The target was a UrcA family protein from a Deltaproteobacteria bacterium.

Target sequence: MLRTGSRLIVIGLGLGLAVGACKRDPAAAPPCGAVGSKLLVIARNNLDGGKAQHDDTTRRAVLAQLPAMRDALVHACEDTRWSEGVRRCMVAAVDHSAFEACRAQLTDAQRQALERRGSGSR

Starting nanobody, numbered sequentially along the chain: QVQLQESGGGLEQAGDSLRLSCAASGLTSSRGDMGWFRQAPGKEREFVAYIMSFLSTTYYTNSVKGRFTISRDNAKNTVYLQMNSLKPEDTAVYYCARQGRPTYGFGPSDMDYWGQGTQVTVSS

Modelled complex:
């Protein structure tokens, strides 16, 4: 015998809707934050998987810059409102070449804004 | 076939400025990171400045920070090195280099294509 949905079902339904918000619709476009997280994964895999191929000094320089690169990417994505198609393309990328190819879907203005945010000198 | 051609080298006095250019031709795409390297007599080729193609993020070796600036003109497939406050220790052959496939490393061994070099000589 089940009591009112308020006791179980409302929490369950509220959890269902909150679970929907927590789980996110799998078809929903990824947020700009997920694009930034993907950059970090790809960059770390490239640098870690290819350590013998990279100078230790340049590897360290890139690793130190990754948080700033991620932030520049996320802010560009948010500020110039990258389309769902671009965001899905980037999150689905399996390597840097696939990730970079997704920028072909950006407008010239969006690419320019991305480059300005990423052009910080060290 | 990708070809890189440096230009703009020459003889300068300490404190002068000089701008190097690297024109790329034969590209099948505008992707790939580019950089400047230099080799002084009797020394190994060393990283000077680098620009990543994706975010235009720039990197500099410590001895040139604040004096040298790398920039890129994608429409012309050209990379520049603005060299200000030149010092005698900047004397070297300067090479432009490019990656064919994107990577995050930018040491000499990470470059796929090299120019022939342009001499920069800085007298005191």
């Amino acid at each position: 015998m089940l009591r009112t949905g308020s006791r179980l079902i409302v929490i369950g339904l509220g959890l269902g809707l909150a679970v929907g918000a927590c789980k996110r619709d799998p078809a929903a476009a990824p947020p700009c934050g997920a694009v930034g997280s993907k950059l970090l994964v790809i960059a770390r895999n490239n640098l870690d998987g290819g350590k013998a191929q990279h100078d230790d000094t340049t590897r360290r320089a890139v690793l130190a810059q990754l948080p700033a690169m991620r932030d520049a990417l996320v802010h560009a994505c948010e500020d110039t409102r990258w389309s769902e198609g671009v965001r899905r393309c980037m999150v689905a990328a399996v390597d840097h070449s696939a990730f970079e190819a997704c920028r072909a879907q950006l407008t010239d203005a969006q690419r320019q804004a991305l480059e300005r945010r990423g052009s910080g000198s060290r | 076939q990708v070809q890189l051609q440096e230009s703009g080298g020459g003889l300068e006095q300490a404190g002068d400025s000089l701008r190097l250019s690297c024109a790329a031709s034969g590209l099948t795409s505008s992707r790939g990171d580019m950089g400047w390297f230099r080799q002084a007599p009797g020394k190994e080729r060393e990283f000077v400045a680098y620009i990543m193609s994706f975010l235009s993020t720039t990197y500099y070796t410590n001895s040139v920070k604040g004096r040298f600036t790398i920039s890129r003109d994608n429409a012309k497939n050209t990379v520049y090195l603005q060299m200000n406050s030149l010092k005698p220790e900047d004397t070297a052959v300067y090479y432009c280099a490019r990656q064919g496939r994107p990577t995050y490393g930018f040491g000499p061994s990470d470059m796929d294509y090299w120019g022939q070099g342009t001499q920069v000589t800085v007298s005191s």

All structures and outcomes here are computed predictions, untested by experiment.

## Variant 1: positions 54, 108 and 109

The binder received tyrosine in place of Phe54 in CDR2, and asparagine in place of both Pro108 and Ser109 in CDR3. Phe54 had nestled among the target's Leu73, Met90, Phe99, Glu100 and Arg103, while the other two made little or no contact. The model said the interface was much weaker, and it found no reliable pose. A hydroxyl probably suited that largely greasy pocket poorly, though this variant could not separate the swaps. The starting design remained the baseline.

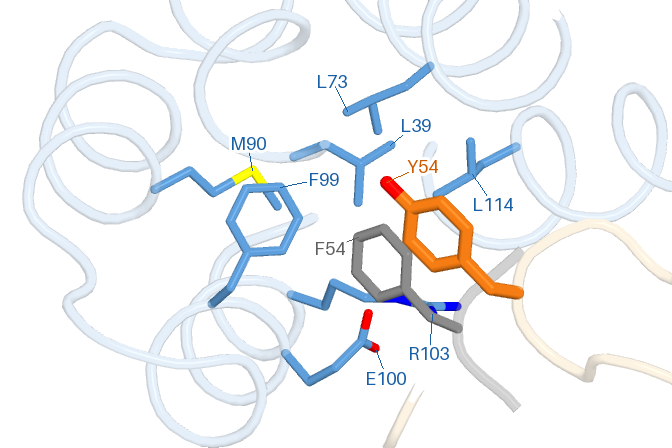
Tyrosine (orange) in place of Phe54 (gray), with target residues including Leu73, Met90 and Phe99 in blue. Only one of the repeated predictions is pictured each time, with dashes for its possible hydrogen bonds; a bond that most other predictions lack is treated as absent in the text.

## Variant 2: position 104

Phenylalanine went in place of Tyr104, a CDR3 residue that lay against the target's Ala43, Asn46, Leu47 and Val62 and hydrogen-bonded to its His96. The swap was predicted to spare affinity, and the baseline stood. The ring kept those neighbours, added target Leu39 and Met69, and traded the His96 bond for a backbone bond to Asn46, suggesting that the hydroxyl was dispensable.

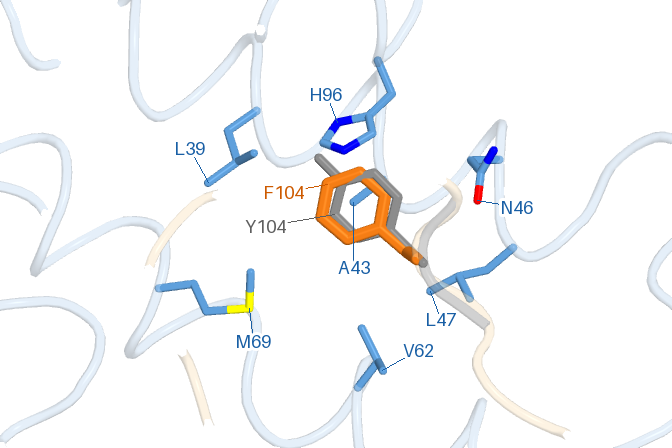
Phenylalanine in place of Tyr104, with target Ala43, Asn46, Leu47 and His96.

## Variant 3: position 56

Glycine in place of Ser56 removed a CDR2 side chain that rested on target Glu115. Computed engagement was comparable to the baseline, which was retained. The glycine only grazed target Ser119, but the binder's Met52 and Phe54 gained contacts that may have compensated.

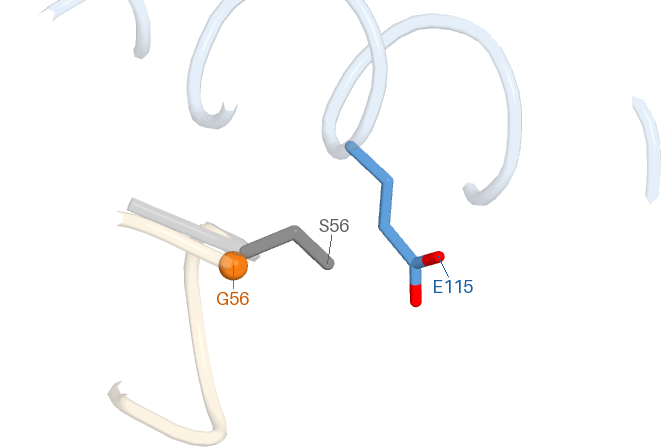
Glycine in place of Ser56, with target Glu115.

## Variant 4: position 55

Asparagine went in place of Leu55, which had leaned from CDR2 onto target Met69 and Leu114. In the model this greatly weakened the interface, and the swap was dropped. No convincing pose emerged, probably because a polar amide is costly to bury between hydrophobic side chains.

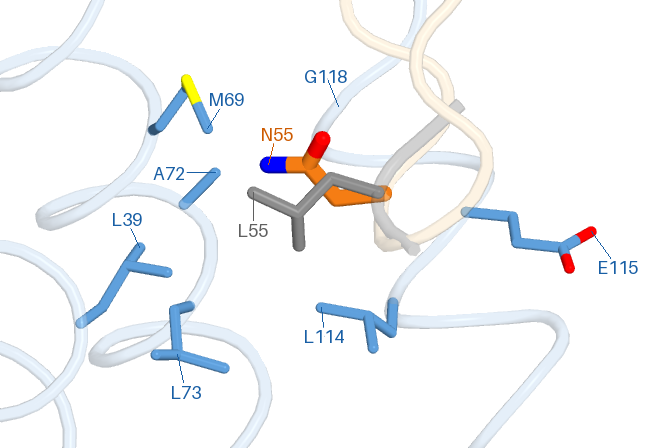
Asparagine in place of Leu55, with target Met69, Leu73 and Leu114.

## Variant 5: positions 31, 106 and 110

This variant had glutamine in place of Arg31 in CDR1, with alanine in place of Phe106 and glycine in place of Asp110 in CDR3. On the target, the arginine had touched Glu100, the phenylalanine had covered Thr58 and Val62, and the aspartate had hydrogen-bonded to His54. The swaps severely compromised predicted affinity and were discarded. The binder could not be placed reliably, perhaps because it gave up hydrophobic and polar contacts at once.

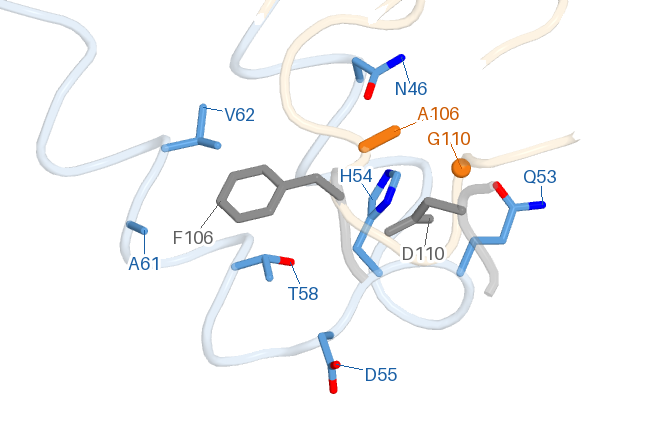
Alanine in place of Phe106 and glycine in place of Asp110, laid onto the earlier pose beside target His54, Thr58 and Val62.

## Variant 6: positions 58, 104 and 106

The binder took asparagine in place of Thr58, tryptophan in place of Tyr104 and histidine in place of Phe106. Its Thr58, in CDR2, had only brushed target Ser119, whereas both CDR3 rings met target Val62. Modelled engagement fell far below the baseline, which stayed. There was no dependable pose to inspect; extra bulk at 104 or added polarity at 106 were plausible causes, but neither was isolated.

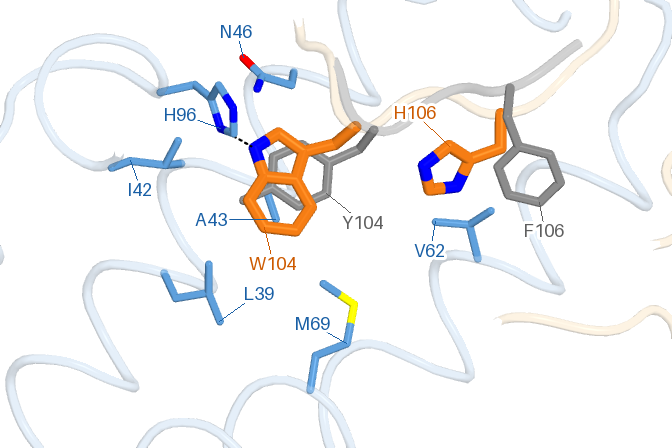
Tryptophan in place of Tyr104 and histidine in place of Phe106, with target Ala43, Asn46, Val62 and His96.

## Variant 7: position 55

Methionine went in place of Leu55, the CDR2 neighbour of target Met69 and Leu114. The model said this strengthened the interface, and the variant became the baseline. Met55 lay against target Ala72, Leu73, Leu114 and Gly118. Binder Phe54 also reached Leu114, and binder Arg31 formed salt bridges with target Glu100 and Glu115. A longer, flexible chain that stayed hydrophobic probably fitted between these helices better than branched leucine.

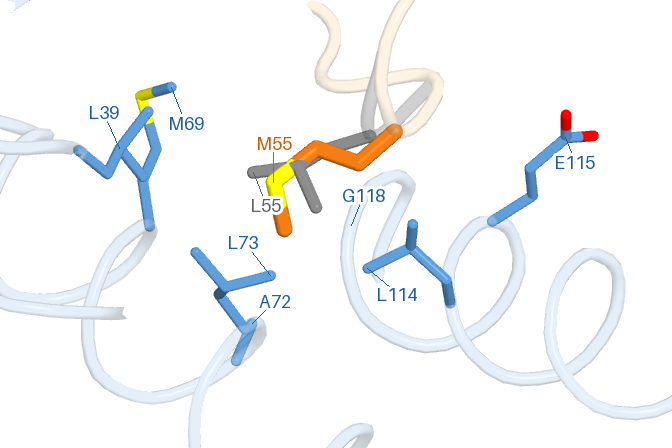
Methionine in place of Leu55, with target Ala72, Leu73, Leu114 and Gly118.

## Variant 8: position 107

Arginine went in place of Gly107, a CDR3 residue that skimmed target Thr58. The swap was predicted to compromise affinity and was not kept. Arginine made the same glancing contact, while binder Arg31 lost touch with target Arg103. In this pose the large side chain may have restricted the loop without finding a partner.

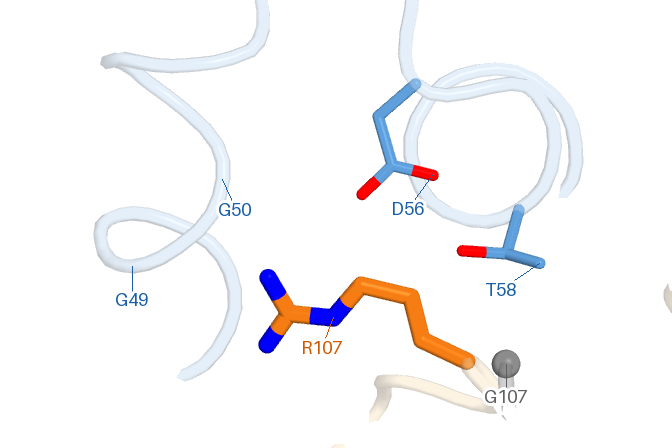
Arginine in place of Gly107, with target Gly49, Gly50, Asp56 and Thr58.

## Variant 9: position 104

Lysine went in place of Tyr104, whose ring now lay among target Ile42, Ala43, Asn46, Leu47 and His96. Predicted engagement was sharply reduced, and the baseline held. The model settled on no trustworthy pose. A thin, charged chain was presumably a poor substitute for a flat ring on this partly hydrophobic surface.

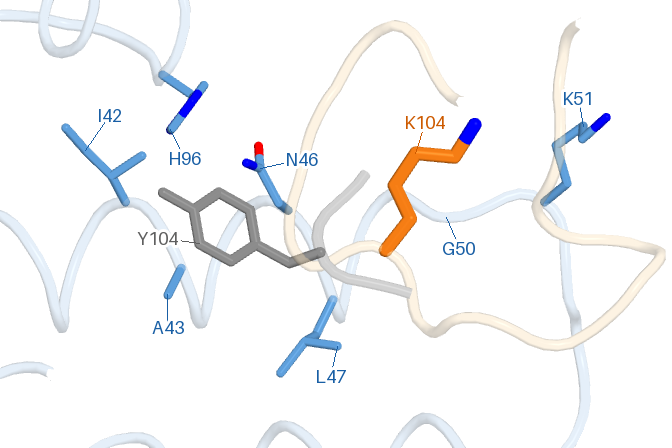
Lysine in place of Tyr104, with target Ile42, Leu47, Lys51 and His96.

## Variant 10: position 102

Serine went in place of Pro102, which sat against target His96 from CDR3. The model indicated a stronger interface, making this the new baseline. Serine touched the same histidine, so the contacts did not explain the gain; release from proline's backbone constraint was one possibility.

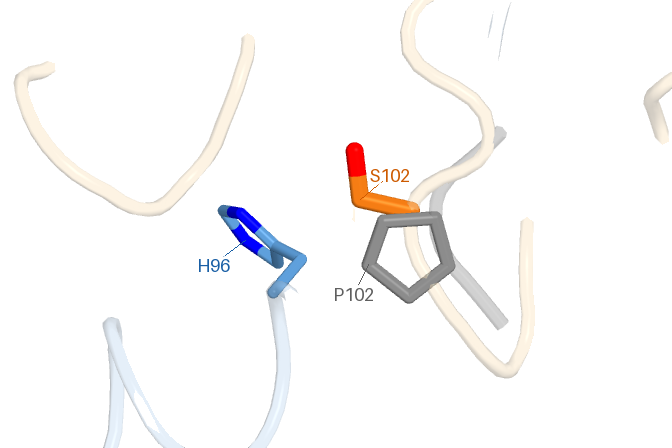
Serine in place of Pro102, with target His96.

## Variant 11: positions 53, 57 and 107

CDR2 received aspartate in place of Ser53 and glycine in place of Thr57, and CDR3 arginine in place of Gly107. On the target, the serine had hydrogen-bonded to Glu100, the threonine had touched Met69, and the glycine had grazed Asp55 and Thr58. Together the swaps boosted predicted affinity, and all three entered the baseline.

The pose shifted. Asp53 formed a salt bridge with target Arg103, despite lying near the like charge of target Glu100. Gly57 made little contact, Arg107 rested on target Asp55, and the binder's framework Phe47 reached target Thr58, although binder Arg31 lost its bridge to Glu115. Since Arg107 alone had fared worse, the CDR2 swaps may have allowed a pose that accommodated it, but no single swap could be credited.

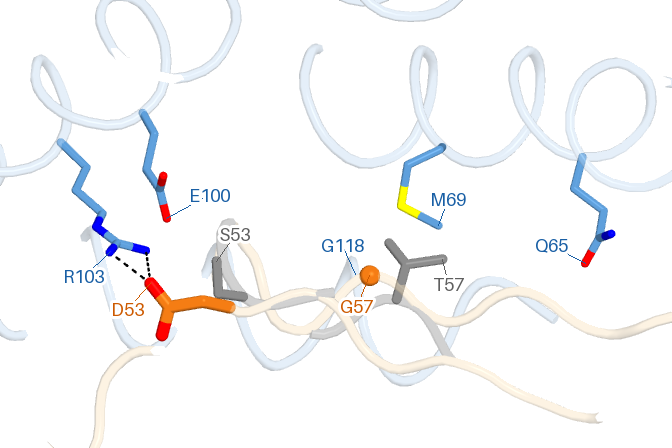
Aspartate in place of Ser53 and glycine in place of Thr57, with target Met69, Glu100, Arg103 and Gly118.

## Variant 12: position 56

Glycine in place of Ser56 was tried on this baseline, where the serine touched target Glu115 and shared a backbone hydrogen bond with target Ser119. Computed engagement dropped steeply, and the swap was rejected. Both interactions disappeared, leaving faint contact with target Gly118 and Ser119. Next to Gly57, a second glycine may have loosened CDR2 too much in this particular sequence.

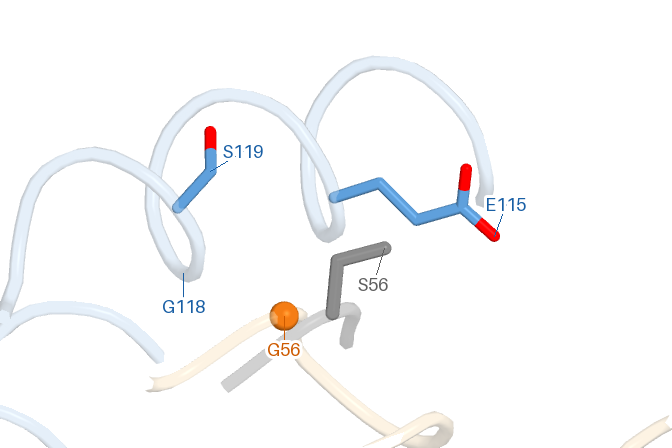
Glycine in place of Ser56, with target Glu115, Gly118 and Ser119.

## Variant 13: positions 56, 100 and 104

Glycine in place of Ser56 came with glutamate in place of Gly100 and phenylalanine in place of Tyr104. Ser56 had held target Glu115 and Ser119, Gly100 in CDR3 had no stable partner, and Tyr104 met target Ala43, Asn46, Leu47 and His96. The model left the interface about as strong as before, and the baseline was unchanged. Gly56 again made scant contact, but Phe104 reached target Leu66, and binder Phe106 gained target Leu47 and a backbone bond to His54. These CDR3 adjustments may have offset the loss in CDR2.

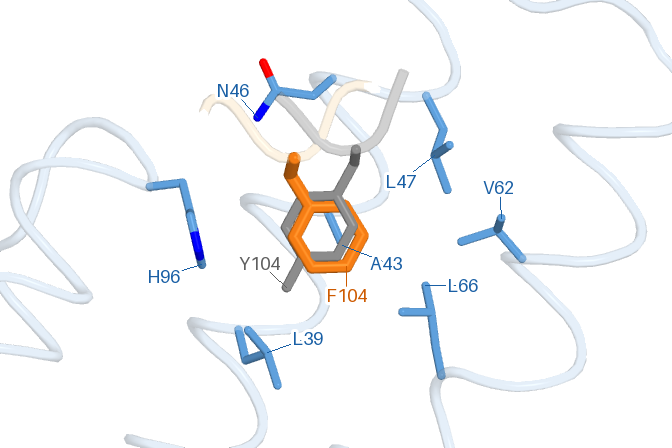
Phenylalanine in place of Tyr104, with target Ala43, Asn46, Leu66 and His96.

## Variant 14: position 54

Tyrosine in place of Phe54 was now tested alone, in a target pocket that included Leu73, Met90, Phe99 and Leu114. The swap badly compromised predicted affinity and was discarded. As in the first variant, no credible pose was found. Only a hydroxyl had been added, which suggested that the pocket lacked room or a hydrogen-bonding partner for it.

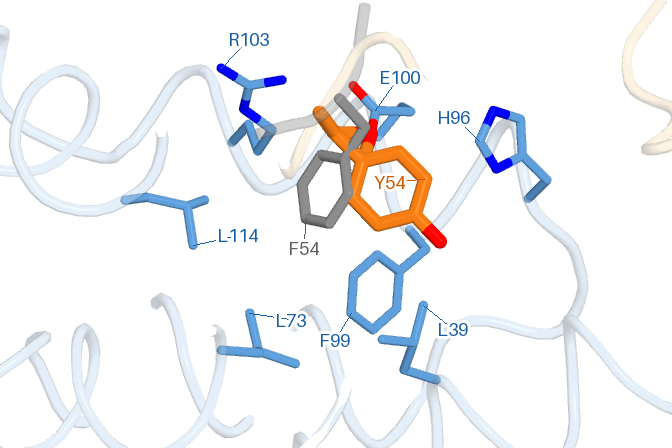
Tyrosine in place of Phe54, with target Leu73, Phe99, Arg103 and Leu114.

## Variant 15: position 100

Glutamate in place of Gly100 altered a CDR3 position with no lasting target contact. Modelled engagement was reduced, so the baseline stayed. The glutamate found no partner either, while binder Asp53 lost its backbone bond to target Arg103 and binder Phe54 lost target Leu114. The effect was probably indirect, through the shape of the loop.

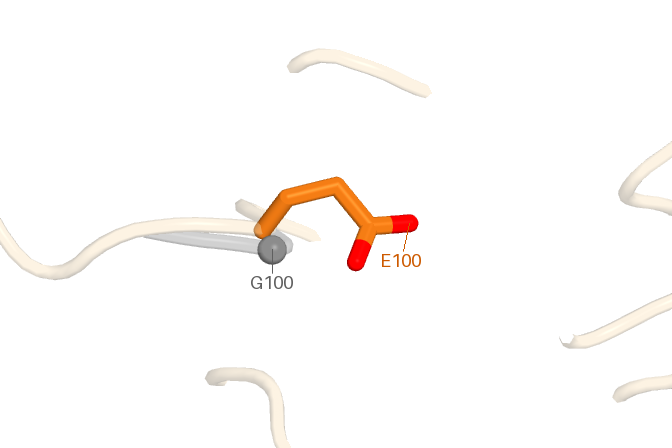
Glutamate in place of Gly100, with no target residue near enough to draw.

## Variant 16: positions 58, 106 and 107

The binder took serine in place of Thr58, tryptophan in place of Phe106 and serine in place of Arg107. The threonine had only skirted the target, while the phenylalanine touched target Val62 and the arginine target Asp55. The model said the interface weakened, and none was kept. Trp106 spread onto target Ala43, Asn46 and Leu47, and Ser107 hydrogen-bonded to the backbone of target Gln53. However, binder Asp53 lost its salt bridge to target Arg103, so disturbance of CDR2 may have outweighed the added contacts.

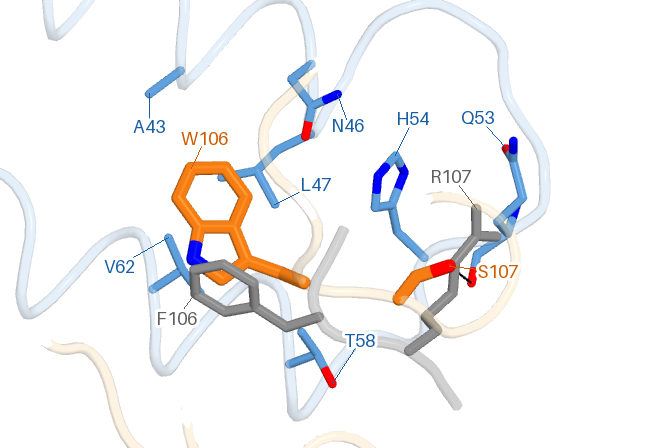
Tryptophan in place of Phe106 and serine in place of Arg107, with target Leu47, Gln53, His54 and Val62.

## Variant 17: position 104

Phenylalanine in place of Tyr104 returned on its own, where the tyrosine met target Ala43, Asn46, Leu47 and His96. The swap spared expected affinity without displacing the baseline. The ring exchanged Leu47 for target Leu66, and binder Arg101 hydrogen-bonded to target Ser97, while binder Ser56 lost its contacts. Gains and losses apparently balanced.

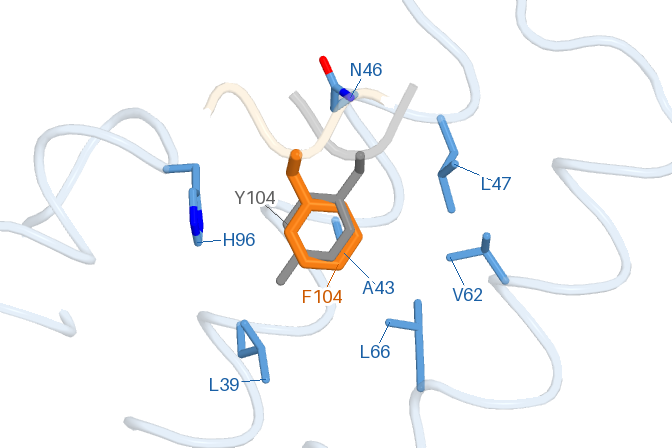
Phenylalanine in place of Tyr104, with target Ala43, Leu47, Leu66 and His96.

## Variant 18: position 57

Proline went in place of Gly57, which lightly touched target Met69 and Gly118 from CDR2. Predicted engagement was far below the baseline, and the swap was dropped. Proline settled against Met69, but the backbone bond to target Ser119 moved from binder Ser56 to Met55, and binder Met52 and Tyr59 lost target His96 and Leu66, respectively. The rigid ring probably forced a less suitable turn.

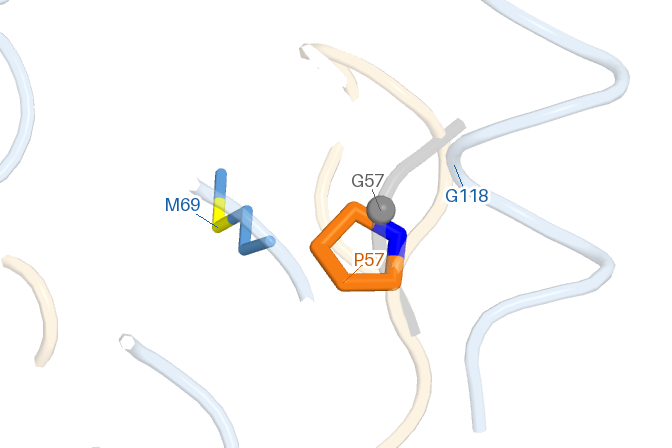
Proline in place of Gly57, with target Met69 and Gly118.

## The final design and the target's preferences

The best design was variant 11, predicted to be far better than the start. It carried aspartate in place of Ser53, methionine in place of Leu55, glycine in place of Thr57, serine in place of Pro102 and arginine in place of Gly107.

Final sequence: QVQLQESGGGLEQAGDSLRLSCAASGLTSSRGDMGWFRQAPGKEREFVAYIMDFMSGTYYTNSVKGRFTISRDNAKNTVYLQMNSLKPEDTAVYYCARQGRSTYGFRPSDMDYWGQGTQVTVSS

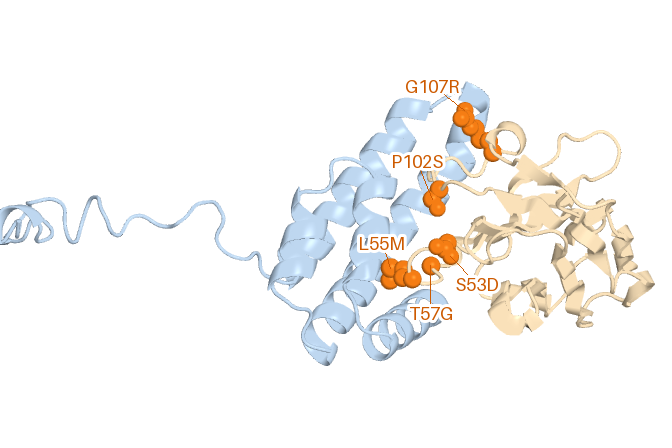
The final complex, with the target pale blue, the binder pale orange and side chains that differ from the start as orange spheres.

The predictions favored a hydrophobic anchor in CDR2: phenylalanine at 54, in the target pocket of Leu73, Met90 and Phe99, and methionine at 55, against target Met69, Ala72 and Leu114. In CDR3 they favored tyrosine or phenylalanine at 104, between target Ala43 and His96, and serine over proline at 102. Phenylalanine at 106, on target Val62, seemed worth keeping, although it was only ever changed alongside other residues.

Around these anchors, the model preferred the binder's Asp53, Gly57 and Arg107 as a set, with the two charges facing target Arg103 and Asp55. With that set in place, serine was the safer choice at 56. The predictions argued against tyrosine at 54, a polar amide at 55, proline at 57, lysine at 104 and glutamate introduced alone at 100.